Q: The target is a YgaB-like family protein from Geobacillus: MAMEHAWTNVGDEALFLQQEMERCEEITRQLDELEREAPTAALREEVRQMKREVEAIRRAFLGQMAPGV

The starting antibody Fv, numbered sequentially along each chain, is: VH: EVQLVESGGGLVQPGGSLRLSCAASGFTLGLRFMNWVRQAPGKGLEWVGQIFDVMKYGTTHYAESVKGRFTISRDDSKNSLYLQMNSLKTEDTAVYYCARFDFASYSFDYWGQGTTVTVSS VL: DIVMTQTPLSLSVTPGQPASISCKSSQSVTLSPGNSFLNWVLQKPGQSPQRLIYEASKRASGVPDRFSGSGSGTDFTLKISRVEAEDVGVYYCMQAYIPYTFGQGTKLEIK

Predicted structure:
Amino acid sequence: MAMEHAWTNVGDEALFLQQEMERCEEITRQLDELEREAPTAALREEVRQMKREVEAIRRAFLGQMAPGV
Amino acid sequence: EVQLVESGGGLVQPGGSLRLSCAASGFTLGLRFMNWVRQAPGKGLEWVGQIFDVMKYGTTHYAESVKGRFTISRDDSKNSLYLQMNSLKTEDTAVYYCARFDFASYSFDYWGQGTTVTVSS
Amino acid sequence: DIVMTQTPLSLSVTPGQPASISCKSSQSVTLSPGNSFLNWVLQKPGQSPQRLIYEASKRASGVPDRFSGSGSGTDFTLKISRVEAEDVGVYYCMQAYIPYTFGQGTKLEIK
């Protein structure tokens, strides 16, 4: 049976998960700003595609956090 | 269609400096996770660093072995990636590869052909 | 840094026979079932590295189905069901939590 892996469950593993989650959040902040400032519809759509990719990974990370976060 | 071409390798003395270039085609380099990976003679692969810095905040990451000596940058008008290497040591002797990291698959999906750096007296 | 350990470091295989390469990480590189940050990279003689397997088990475009990856957590395996001459080279596993780290490589030769 698969168990939800709590953020506080494992020292080094939790550190890598936290670091990667923080990277995803920083990447998202940069893409949000670029989307607002993008001069063309083509660039905005490219940025939106990247945001969808990052959000999918972020959701996978959130699924490993303890319930009630 | 996606191509990465490294250049700028050569022979340099310990303590010297060298700048490597990677010209990209088939994609917008400034919107991607771009990396340098090196391979010492007869050895395995070693990640050097990464840039993903679409808003030019200076976001870069480096392996501990090169931190403070190597700087990754890019020139969007030339669609090119750079590695500035300072305070070179003999252990920096390697083939240097430019590689694109695909965040959706968490893998390096394209690699260049490499450029050789030799650090020797 | 996550240490990646490959075994064996070299293989000599008769064409048509299977090969198996093990990769062990010093800590889990599996985020969730089906989401492993584990890659296999092939470097053929005189060539640059190329993507072979990503997410532990997904073949990159153009990779023949005789290559398969499996495993989770800290233990991963690359299998070649029938080795062919063009499969010679060095196989690296790589984990994809930054800072990225590679195994030592496994040299595959034809005997």

A: All structures and outcomes here are computed predictions, not laboratory measurements.

Q: What happens with asparagine in place of heavy Ala104 and lysine in place of light Ser28?

A: Predicted affinity is about the same, so the baseline stays. Asparagine rests against target Glu53 as alanine does. Lysine makes fuller contact with target Glu13 than serine, without an evident net benefit.

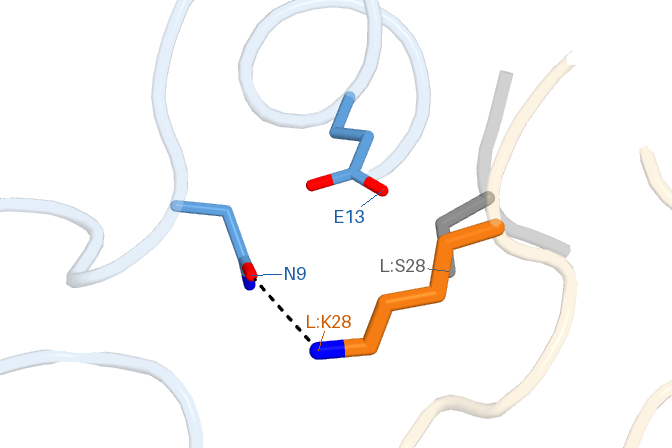
Lysine in place of light Ser28, with target Asn9 and Glu13 (old side chain gray, new orange, target blue). Dashes in these pictures mark polar contacts in a single prediction; the text counts only contacts that most of the models share.

Q: And lysine in place of heavy Asp53, with arginine in place of heavy Met55?

A: This variant is expected to enhance affinity and becomes the baseline. Arginine keeps methionine's contacts with target Gln30, Glu33 and Leu34 and adds a salt bridge to Glu37. Aspartate grazes target Gln30, while lysine finds no lasting partner.

The pose also shifts: heavy Thr28 hydrogen-bonds to target Glu46 and heavy Arg32 pairs with target Glu53, though heavy Gln50 loses its bond to target Arg23. Added positive charge plausibly suits this acidic surface, but neither mutation can take sole credit.

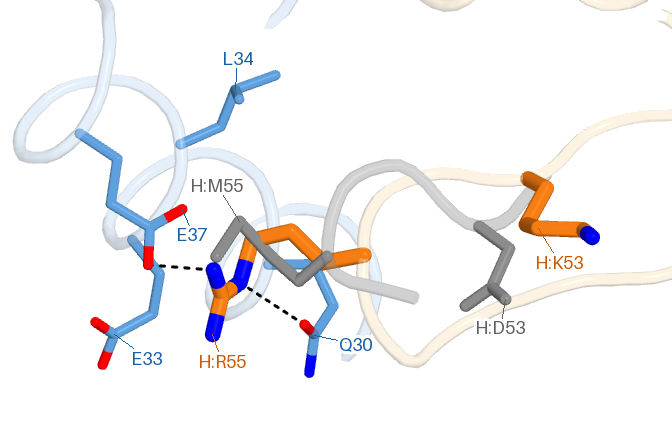
Arginine in place of heavy Met55 and lysine in place of heavy Asp53, with target Gln30, Glu33, Leu34 and Glu37.

Q: What about tryptophan in place of heavy Tyr106?

A: Modelled binding hardly changes, and tyrosine stays. It lies against target Ile57 and Phe61, whereas tryptophan keeps only Phe61. A new hydrogen bond from heavy Tyr57 to target Arg23 may compensate.

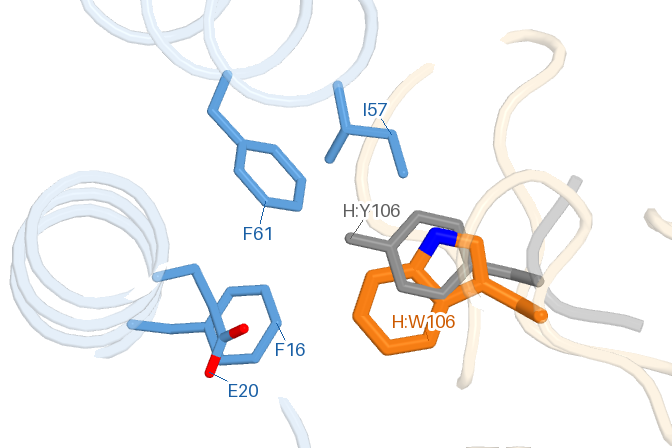
Tryptophan in place of heavy Tyr106, with target Ile57 and Phe61.

Q: Methionine in place of heavy Phe27, plus arginine in place of heavy Phe52?

A: The pair is predicted to bind far worse and is dropped. In the baseline, heavy Phe27 only brushes target Glu46, while heavy Phe52 sits against target Ile27 and Met50. The variant cannot be placed reliably, so its contacts are unknown. A charge on that hydrophobic patch is a plausible cause, though not an isolated one.

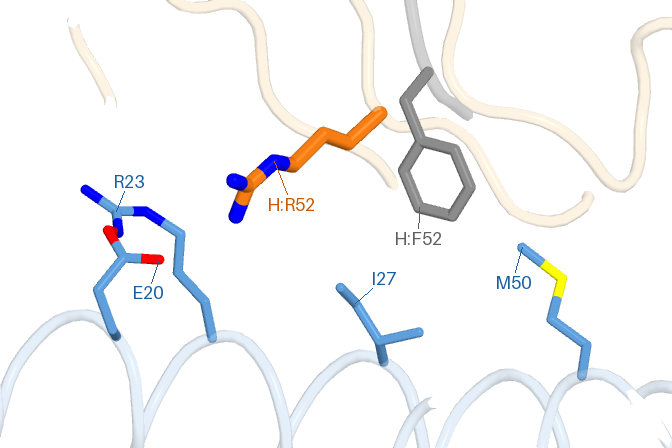
Arginine in place of heavy Phe52, with target Ile27 and Met50.

Q: What does glycine in place of heavy Arg55 do?

A: It is expected to reduce affinity, so arginine stays. Glycine merely skims target Gln30, giving up the hydrogen bond there, the packing against Glu33 and Leu34, and the Glu37 salt bridge. This suggests the long, charged side chain contributes in this baseline.

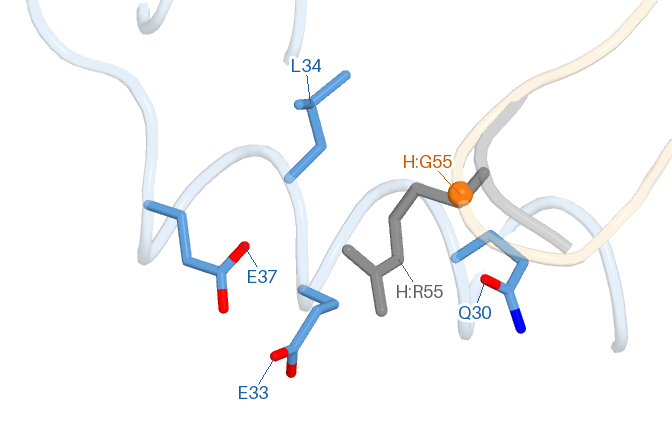
Glycine in place of heavy Arg55, with target Gln30, Glu33, Leu34 and Glu37.

Q: And aspartate in place of heavy Arg55, with leucine in place of heavy Tyr57?

A: A large drop in affinity is predicted, and neither is kept. No dependable pose emerges. By inference, aspartate could repel target Glu33 and Glu37, which arginine contacts, and leucine may cover target Arg23, Glu26 and Ile27 less well than tyrosine's ring.

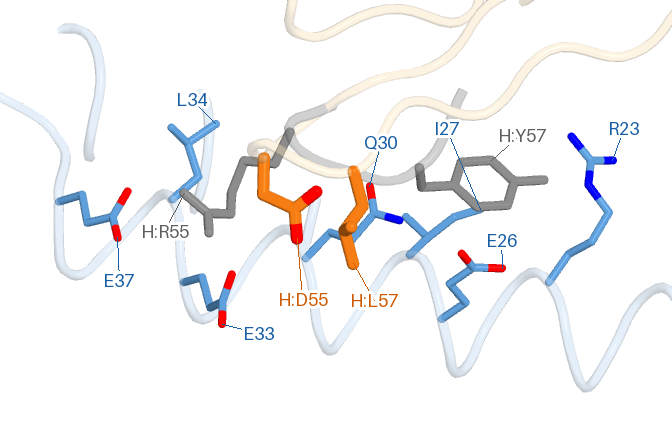
Aspartate in place of heavy Arg55 and leucine in place of heavy Tyr57, with target Arg23, Glu26, Ile27, Glu33 and Glu37.

Q: How does glycine in place of light Pro33 fare?

A: It is predicted to bind far better and joins the baseline. Proline has no stable contact with the target, whereas the new glycine and neighbouring light Gly34 both form backbone hydrogen bonds to target Gln64. Proline restricts the backbone and lacks an amide hydrogen, so replacing it probably lets this CDR-L1 loop settle against the helix.

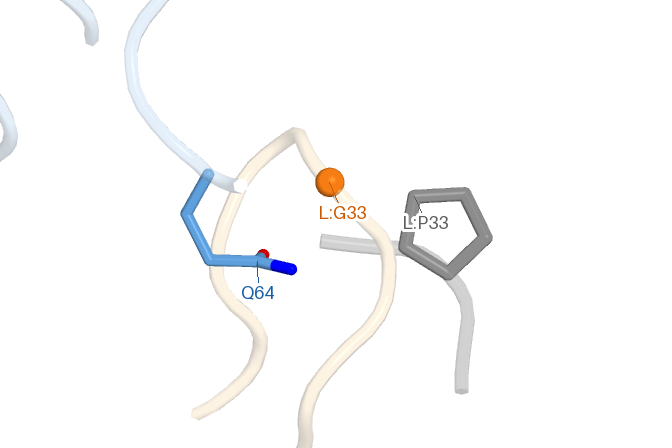
Glycine in place of light Pro33, with target Gln64 and the old binder overlaid on the new pose.

Q: Asparagine in place of heavy Thr28, together with tyrosine in place of light Ser32?

A: Together they are expected to reduce affinity and are set aside. Threonine hydrogen-bonds to target Glu46, and serine to target Glu13. The replacements keep the backbone bonds but lose those from the side chains. Small hydroxyl groups seem to suit these glutamates, and new contacts with target Ala6, Trp7 and Ala66 apparently fail to compensate. Either mutation could be responsible.

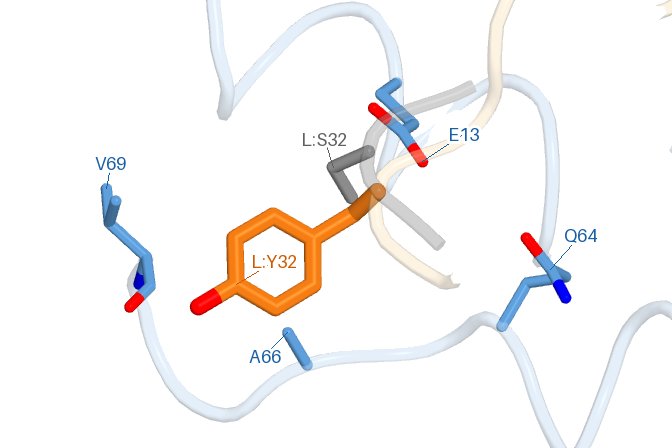
Tyrosine in place of light Ser32, with target Glu13 and Ala66.

Q: What about tyrosine in place of light Asn35?

A: Better binding is predicted, making this the new baseline. Asparagine contacts only target Gln64. Tyrosine also reaches target Ile57 and Phe61 and adds a backbone hydrogen bond to Gln64. Its ring probably helps by covering that hydrophobic stretch of helix, though contacts elsewhere shift too.

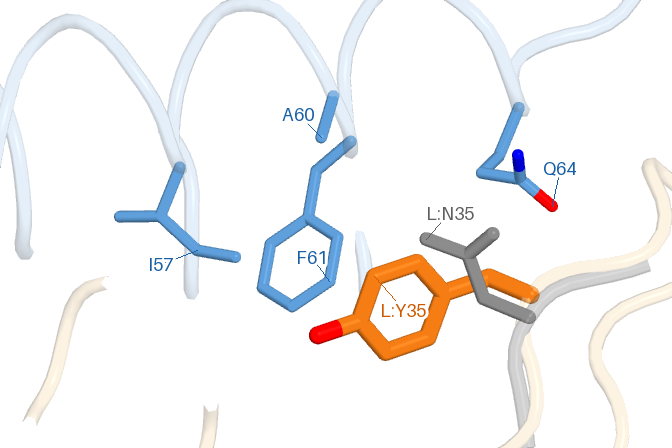
Tyrosine in place of light Asn35, with target Ile57, Phe61 and Gln64.

Q: And arginine in place of heavy Phe27, with threonine in place of light Gly33?

A: This variant is expected to reduce affinity sharply, so the baseline holds. Arginine, like phenylalanine, scarcely reaches target Glu46. Threonine trades glycine's bond to target Gln64 for one to the Phe61 backbone and lies along Phe61, Leu62 and Gly63, while light Leu31 also loses contact with Gln64. A disturbed light loop may explain the loss, but the heavy mutation cannot be excluded.

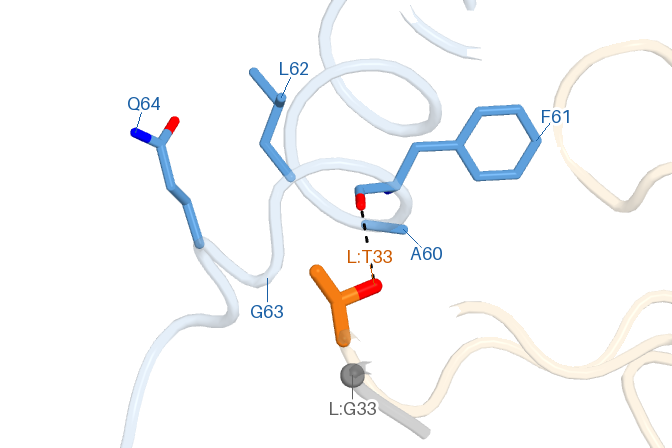
Threonine in place of light Gly33, with target Phe61, Leu62, Gly63 and Gln64.

Q: What comes of leucine in place of heavy Phe103?

A: Expected affinity stays level, and phenylalanine is retained. Leucine keeps the contacts with target Val54 and Ile57 but loses Arg23 and Cys24, while heavy Phe33 picks up Arg23. A smaller hydrophobic side chain appears sufficient.

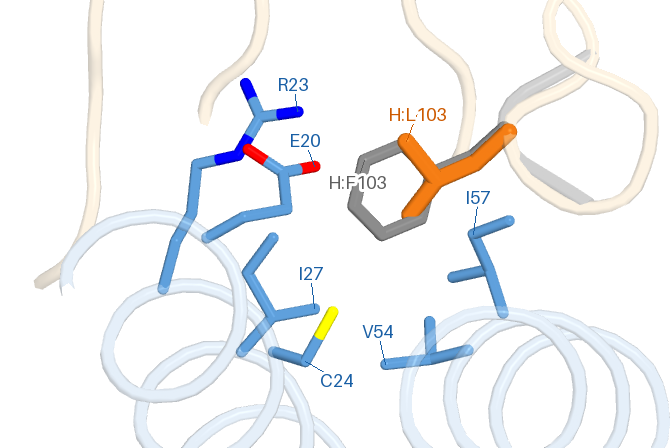
Leucine in place of heavy Phe103, with target Arg23, Cys24, Val54 and Ile57.

Q: Glycine in place of heavy Arg55, now with phenylalanine in place of light Tyr97?

A: The variant is predicted to bind about as well, leaving the baseline unchanged. Glycine again forfeits the salt bridge, but heavy Val54 gains contact with target Leu34. Phenylalanine keeps tyrosine's contact with target Phe16 and adds Trp7. These gains, or the remodelled light loop, may offset the loss, so arginine's value seems to depend on context.

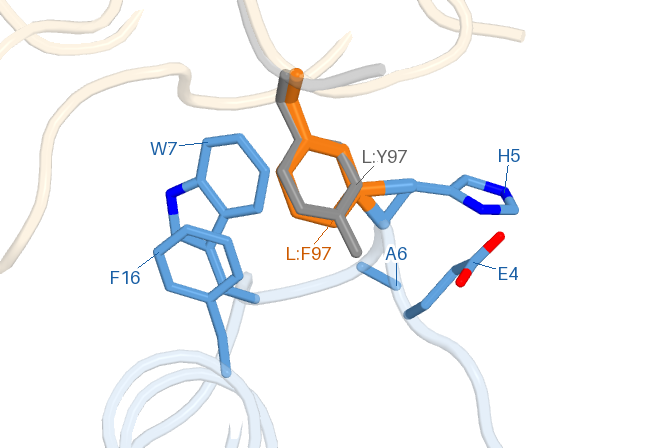
Phenylalanine in place of light Tyr97, with target Trp7 and Phe16.

Q: How about serine in place of heavy Lys56?

A: No real change in affinity is predicted, and lysine remains. Both form a backbone hydrogen bond to target Gln30. Serine adds a side-chain bond to it, so an extra hydrogen bond need not bring a gain.

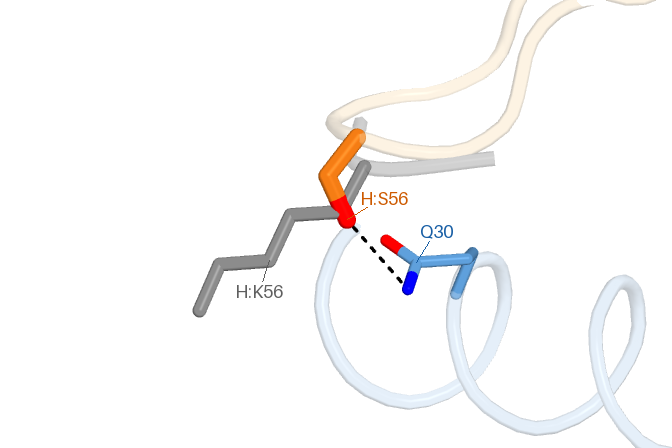
Serine in place of heavy Lys56, with target Gln30.

Q: Serine in place of heavy Leu31, plus valine in place of light Tyr97?

A: This pair is predicted to bind worse and is not kept. Leucine lies against target Glu46 and Val47, while serine meets Met50 instead. Valine exchanges target Phe16 for Trp7. Reduced hydrophobic coverage at either site could be the cause.

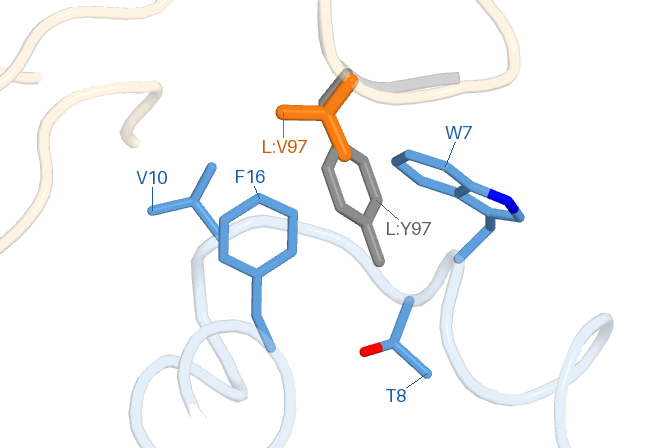
Valine in place of light Tyr97, with target Trp7 and Phe16.

Q: And methionine in place of light Tyr97?

A: Computed affinity is essentially unchanged, so tyrosine stays. Methionine loses target Phe16 and holds no other contact consistently. That contact therefore looks dispensable, which points toward heavy Leu31 in the previous variant, although valine could carry its own penalty.

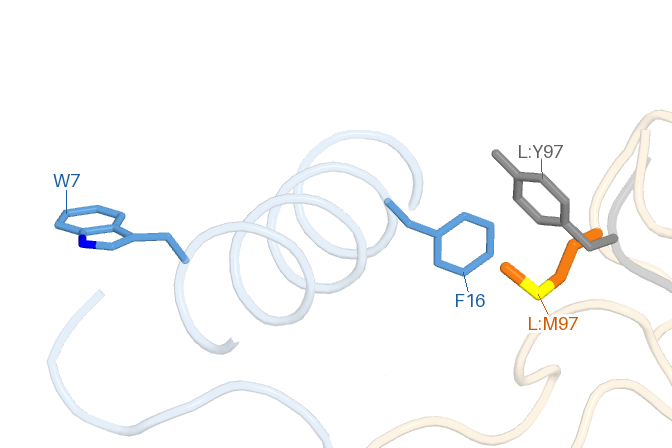
Methionine in place of light Tyr97, with target Trp7 and Phe16.

Q: What does serine in place of heavy Asp102 do?

A: It is expected to leave affinity much the same and is not adopted. Aspartate sits near the like-charged target Glu53, which serine only brushes. Removing that repulsion might seem helpful, and the contacts do not explain why no gain follows.

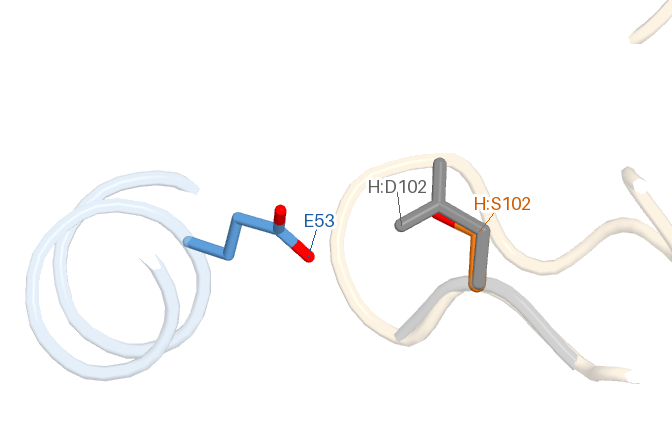
Serine in place of heavy Asp102, with target Glu53.

Q: Which design ranks best overall?

A: The one carrying heavy Lys53 and Arg55 with light Gly33 and Tyr35, which is predicted to bind far better than the start, with a confidently modelled interface.

Its sequence is: VH: EVQLVESGGGLVQPGGSLRLSCAASGFTLGLRFMNWVRQAPGKGLEWVGQIFKVRKYGTTHYAESVKGRFTISRDDSKNSLYLQMNSLKTEDTAVYYCARFDFASYSFDYWGQGTTVTVSS VL: DIVMTQTPLSLSVTPGQPASISCKSSQSVTLSGGYSFLNWVLQKPGQSPQRLIYEASKRASGVPDRFSGSGSGTDFTLKISRVEAEDVGVYYCMQAYIPYTFGQGTKLEIK

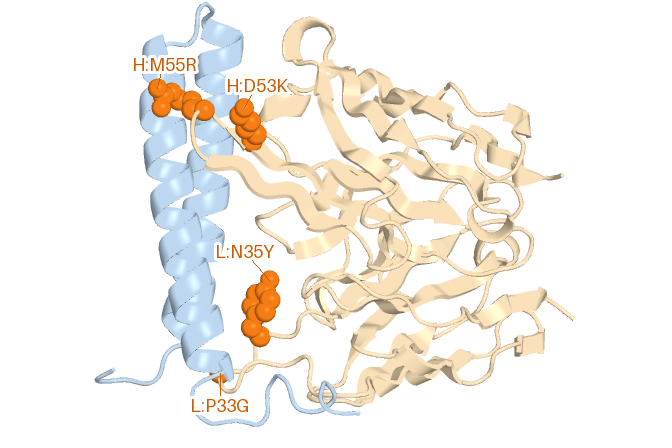
The whole final complex, with the target pale blue, the binder pale orange and side chains that differ from the start as orange spheres.

Q: What does this target want from a binder?

A: In the light chain, the predictions favor glycine at 33, allowing backbone bonds to target Gln64, and tyrosine at 35 against target Ile57 and Phe61. In the heavy chain, they favor positive charge at 53 and 55 as a pair, with Arg55 reaching target Glu37, though that arginine is not always needed. Heavy 103 can be phenylalanine or leucine against target Val54 and Ile57.

Less certainly, since the evidence comes from paired mutations, they favor aromatic rings at heavy 52 and 57 around target Ile27, leucine at heavy 31 by target Val47, and small hydroxyl side chains at heavy 28 and light 32 facing glutamates.

They argue against proline at light 33 and, more tentatively, against threonine there, aspartate at heavy 55 and arginine at heavy 52.